# An antibody Fv against a bacterial ABM domain-containing protein

The starting design was an antibody Fv modelled against a mostly helical face of a bacterial ABM domain-containing protein, with one loop reaching a neighbouring strand. All structures and binding outcomes described here were computed, and none was measured.

Target sequence: MSPPSPPCYAVIFVSKQSAQKDGYEETAEHMLELAKRQPGFLDVLSVRGENGTGITISYWTDEKAIKAWKDQPEHQQARWQGRTKWYEGYSVQIVKVERAYSL

Starting design: VH: EVQLVESGGGLVQPGRSLRLSCTASGFTLSDAFMDWVRQAPGKGLEWVAEIDPKRFNYHTEYAESVKGRFTISRDDSKSIVYLQMNSLRTEDTALYYCTRLGYDYTRTLYFPYYDVWGKGTTVTVSS VL: DIQMTQSPSSVSASVGDRVTITCRASQSVRNFLNWYQQKPGKAPKLLIYKASTLYSGVPSRFSGSGSGTDFTLTISSLQPEDFASYFCQQTWYSPPTFGGGTKVEME

Binder residues carry HC (heavy chain) or LC (light chain), and residues without a prefix belong to the target. Numbering is sequential along each chain and follows no antibody scheme.

At the centre of the site, HC F33, HC E50, HC L101 and HC Y110 surrounded target W80. Nearby, R83 formed a salt bridge with HC D52 and lay against HC F33 and HC F56. The CDR-H3 backbone hydrogen-bonded to Q77, Q81 and K85, while HC R107 paired with D22 and E26. Light-chain aromatics covered P73, E74 and Q77.

Each variant was compared with the baseline, meaning the best design so far, initially the starting design.

## The aromatic contacts and the R83 salt bridge

LC W92F was predicted to bind more weakly than the baseline. The CDR-L3 tryptophan had spanned P73, E74 and Q77, and with phenylalanine the complex could not be modelled reliably. The smaller ring may have covered too little of this helix.

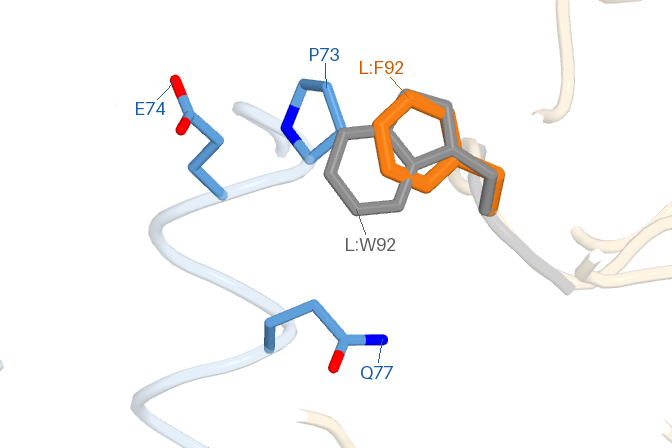
LC W92F beside target P73, E74 and Q77, with the old side chain gray, the new one orange and target residues blue. In every panel, a dashed line is a polar contact in that particular model; the discussion ignores those that don't recur across predictions.

HC Y110S + LC F32H underperformed in silico. HC Y110, in CDR-H3, had rested on W80 and bonded to Q77 through its backbone, while LC F32, in CDR-L1, had leaned on Q77. Smaller, more polar side chains plausibly gave up useful packing, but the variant's placement was uncertain and neither mutation was tested alone.

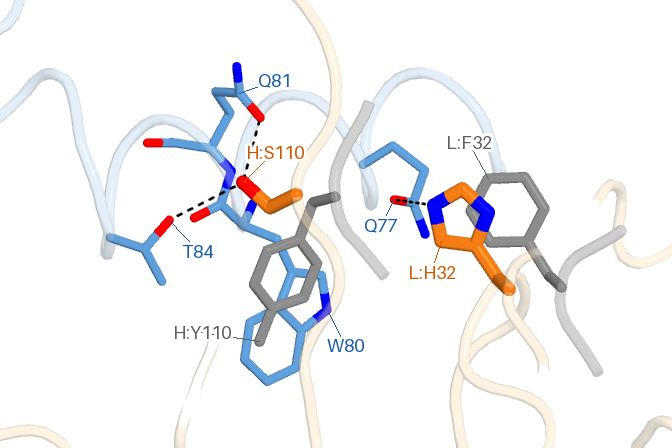
HC Y110S + LC F32H with target Q77, W80, Q81 and T84.

With HC D52S, predicted binding was weaker. The CDR-H2 aspartate had formed a salt bridge with R83, which neutral serine cannot do. Loss of that charge pairing was the likely cause, although no dependable structure was available to check it.

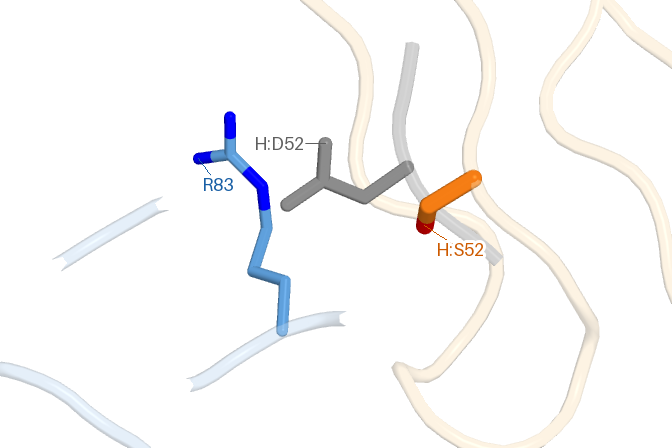
HC D52S beside target R83.

HC F33N + LC W92L also underperformed in silico. HC F33, in CDR-H1, had touched both W80 and R83, and LC W92 had covered P73, E74 and Q77. The variant settled into no clear binding mode. Removing aromatic surface from both chains probably mattered, though the two effects could not be separated.

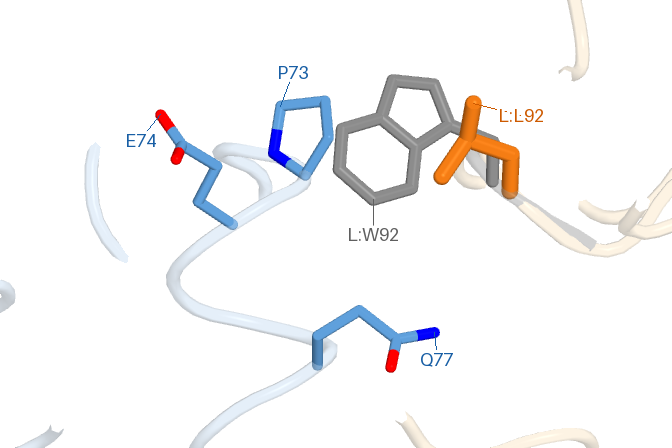
LC W92L with target P73, E74 and Q77.

HC F56M left predicted binding about unchanged. The CDR-H2 phenylalanine had lain across R83, G89 and Y90. Methionine kept only R83, and HC F33 lost its own contact with that arginine. A flexible hydrophobic side chain apparently sufficed here, but the baseline kept phenylalanine.

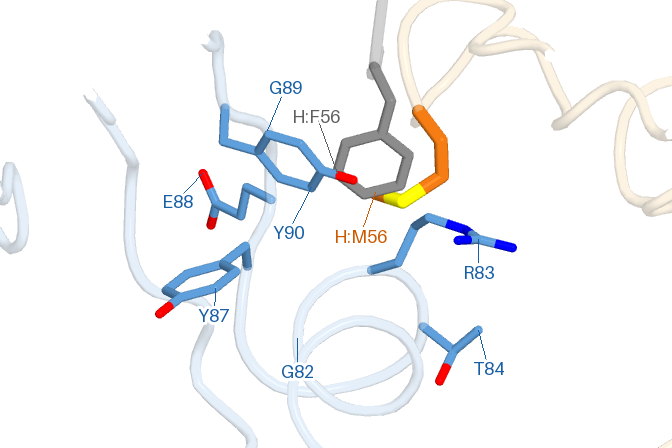
HC F56M near target G82 to T84 and Y87 to Y90.

## CDR-H3 along the target helix

HC Y105F + HC Y110G was predicted to bind more weakly. HC Y105 had only grazed Q81, whereas HC Y110 had engaged W80 and Q77. Glycine removes the side chain and loosens the backbone, making it the likelier cause, but the mutations came together and the resulting geometry was unreliable.

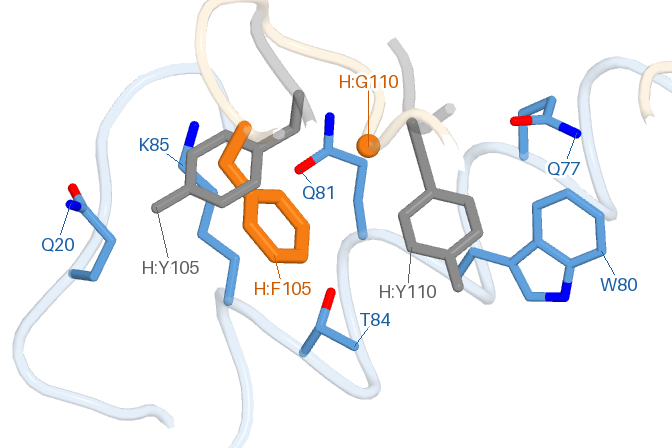
HC Y105F + HC Y110G with target Q20, Q77, W80, Q81, T84 and K85.

HC Y105R + HC Y110V outperformed the baseline in silico by a wide margin. Where tyrosine had made little contact, HC R105 lay along T84 and K85 and hydrogen-bonded to the T84 backbone. HC V110 retained the backbone bond to Q77 and fitted against both W80 and Q81. Elsewhere, HC L109 met Q77, HC E61 settled against K70 and HC R55 gained a backbone-to-backbone bond with Y90, although some contacts, including the HC R107 salt bridge to E26, were lost.

Arginine's reach may have suited the end of the helix, and compact, β-branched valine may have helped seat the loop. Neither could take the credit alone, and both were carried into the new baseline.

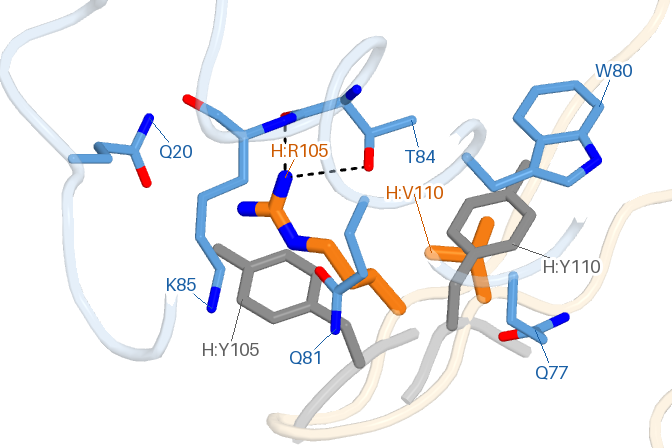
HC Y105R + HC Y110V with target Q20, Q77, W80, Q81, T84 and K85.

HC L109Y performed about as well as this baseline in silico and was not retained. Leucine and tyrosine both rested on Q77, so the larger ring and its hydroxyl seemed to find nothing further to engage.

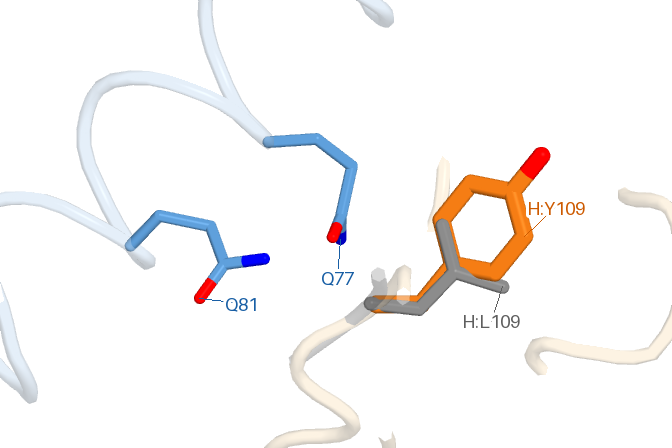
HC L109Y beside target Q77 and Q81.

## The strand edge and the light-chain rim

Predicted binding was essentially unchanged by HC R55K + HC R105V. In CDR-H2, lysine merely brushed R83 and the stretch from Y87 to Y90, losing the backbone bond to Y90, while HC N57 gained a bond to that residue's backbone. HC V105 stayed against T84 but gave up the hydrogen bond and the K85 contact.

Gains elsewhere may have offset these losses, and the result suggested that arginine was not essential at HC position 105. The baseline kept both arginines.

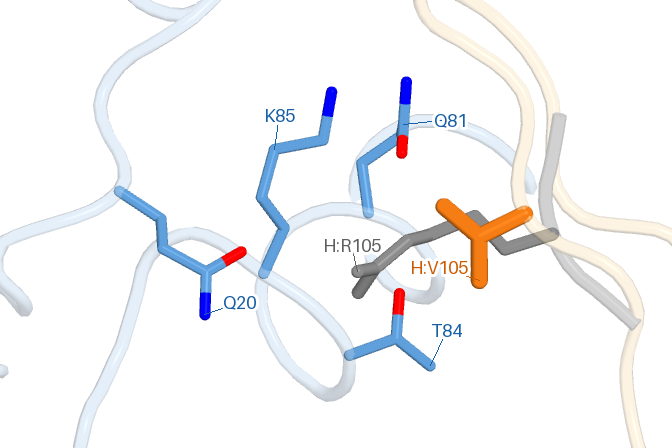
HC R105V with target Q20, Q81, T84 and K85.

HC F56Y underperformed in silico. Tyrosine preserved the ring contacts with R83, G89 and Y90 and added hydrogen bonds to the backbones of R83 and Y87, so the contacts did not explain the result. One possibility was that stripping water from the hydroxyl cost more than the bonds returned.

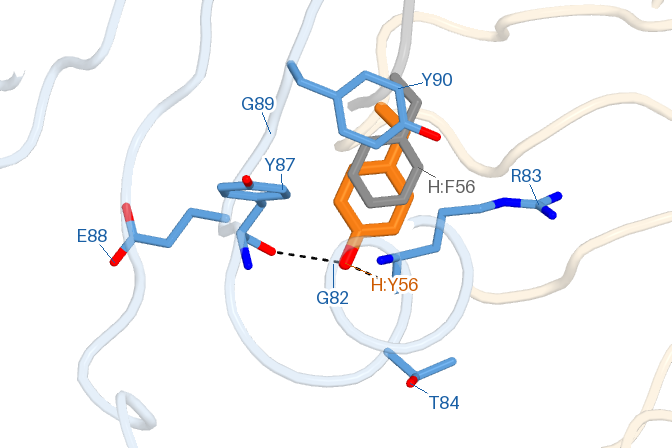
HC F56Y near target R83, Y87, G89 and Y90.

LC Y93S was predicted to bind more weakly. The CDR-L3 tyrosine had covered P73, whereas serine only skimmed P73 and Q76. CDR-H3 gained some contacts, but the backbone bonds from LC W92 to Q76 and from HC R55 to Y90 disappeared. Aromatic rings stack well against proline, and this one probably helped steady the edge of the interface.

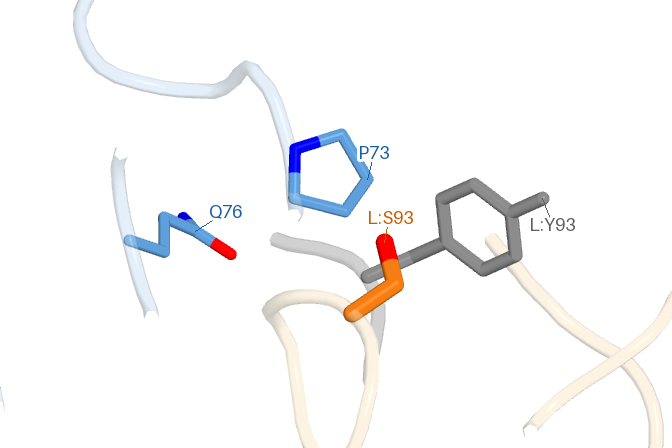
LC Y93S beside target P73 and Q76.

## The heavy-chain loops around W80 and R83

HC L101I was predicted to bind more tightly and joined the baseline. Both isomers contacted W80 from CDR-H3, so no new partner accounted for the gain. Isoleucine branches closer to the backbone, which may have improved the fit against the indole ring or restrained the loop.

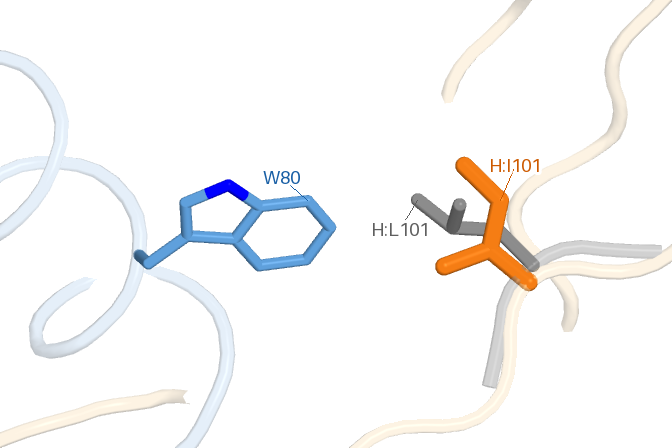
HC L101I beside target W80.

HC D104E made no appreciable difference in silico. Neither acid held a lasting contact with the target from this CDR-H3 position, consistent with a tolerant site. Elsewhere, LC S94 gained a hydrogen bond to D71, and HC K67 no longer sat near the like charge of target K67. Aspartate was retained.

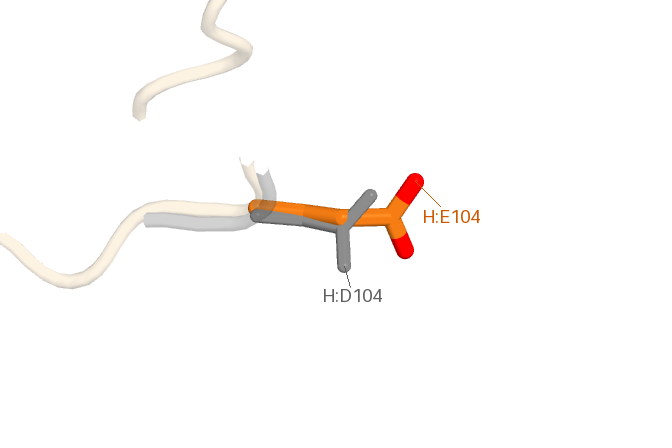
HC D104E, with no target residue near enough to be drawn.

HC F56A + HC V110L was predicted to bind far more weakly, and no trustworthy arrangement of the complex emerged. Alanine removed the ring that had covered R83, G89 and Y90. Leucine placed a longer side chain without β-branching where valine had met W80 and Q81. A cavity at the first site, poor fit at the second, or both could have been responsible.

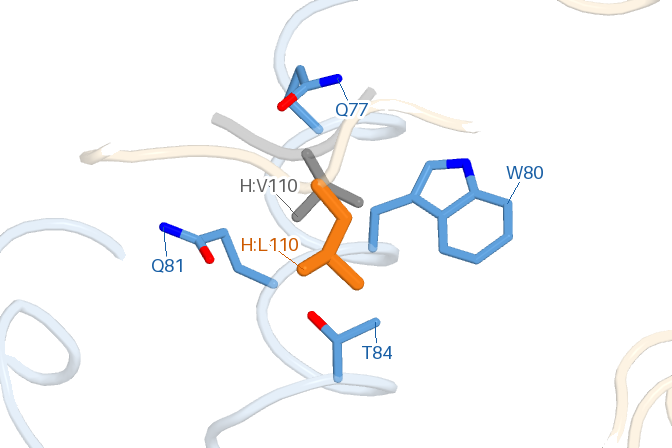
HC V110L, with the variant laid onto the earlier design's pose, near target Q77, W80, Q81 and T84.

HC F56Y + HC I101V underperformed severely in silico. Tyrosine again added bonds to the R83 and Y87 backbones, and valine still touched W80, but a salt bridge that HC E50 made with R83 in the baseline was lost. HC F56Y alone had carried a smaller penalty on an earlier baseline, so shortening isoleucine may have added to the cost. Valine was not tested separately at this position.

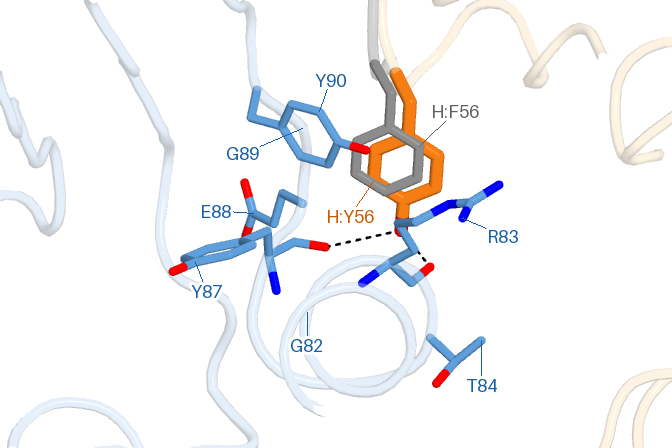
HC F56Y with target G82 to T84 and Y87 to Y90.

HC P53L outperformed the baseline in silico and was carried forward. Neither proline nor leucine at this CDR-H2 position made a persistent contact with the target. However, its neighbours HC R55 and HC N57 gained hydrogen bonds to the backbones of R83 and Y90, respectively, and HC R105 gained one to T84. The effect was probably indirect, with release of proline's backbone constraint letting the loop settle more favorably.

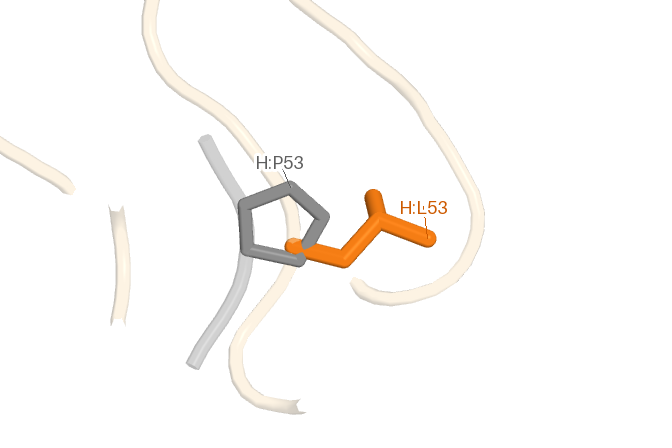
HC P53L, with no target residue close enough to be shown.

## The whole interface

The best design combined HC P53L + HC L101I + HC Y105R + HC Y110V. It was predicted to bind far more tightly than the starting design, and its interface was modelled with confidence.

Final design: VH: EVQLVESGGGLVQPGRSLRLSCTASGFTLSDAFMDWVRQAPGKGLEWVAEIDLKRFNYHTEYAESVKGRFTISRDDSKSIVYLQMNSLRTEDTALYYCTRIGYDRTRTLVFPYYDVWGKGTTVTVSS VL: DIQMTQSPSSVSASVGDRVTITCRASQSVRNFLNWYQQKPGKAPKLLIYKASTLYSGVPSRFSGSGSGTDFTLTISSLQPEDFASYFCQQTWYSPPTFGGGTKVEME

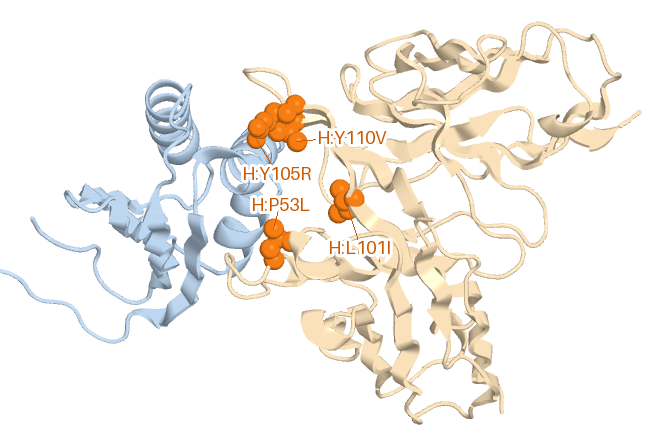
The final complex, with the target pale blue, the binder pale orange and side chains that differ from the start shown as orange spheres.

The predictions favored a binder that enclosed W80 with close-fitting hydrophobic side chains: an aromatic at HC 33, isoleucine at HC 101 and, in the combinations tried, valine at HC 110. At R83 they favored complementary charge, supplied by HC D52 and HC E50, beside a substantial nonpolar residue at HC 56, either phenylalanine or methionine.

Around this core, the preferred designs bonded the CDR-H3 backbone to Q77 and Q81, contacted T84 with arginine or valine at HC 105, and kept the large aromatics LC W92 and LC Y93 over P73. Leucine was favored over proline at HC 53, behind the residues that bonded to the strand.

The predictions disfavored shrinking the CDR-L3 aromatics, removing the charge of HC D52 and adding a hydroxyl at HC 56, even though that hydroxyl made new hydrogen bonds. Glycine, serine or leucine at HC 110, alanine at HC 56 and valine at HC 101 also warranted caution, although each appeared only alongside another mutation.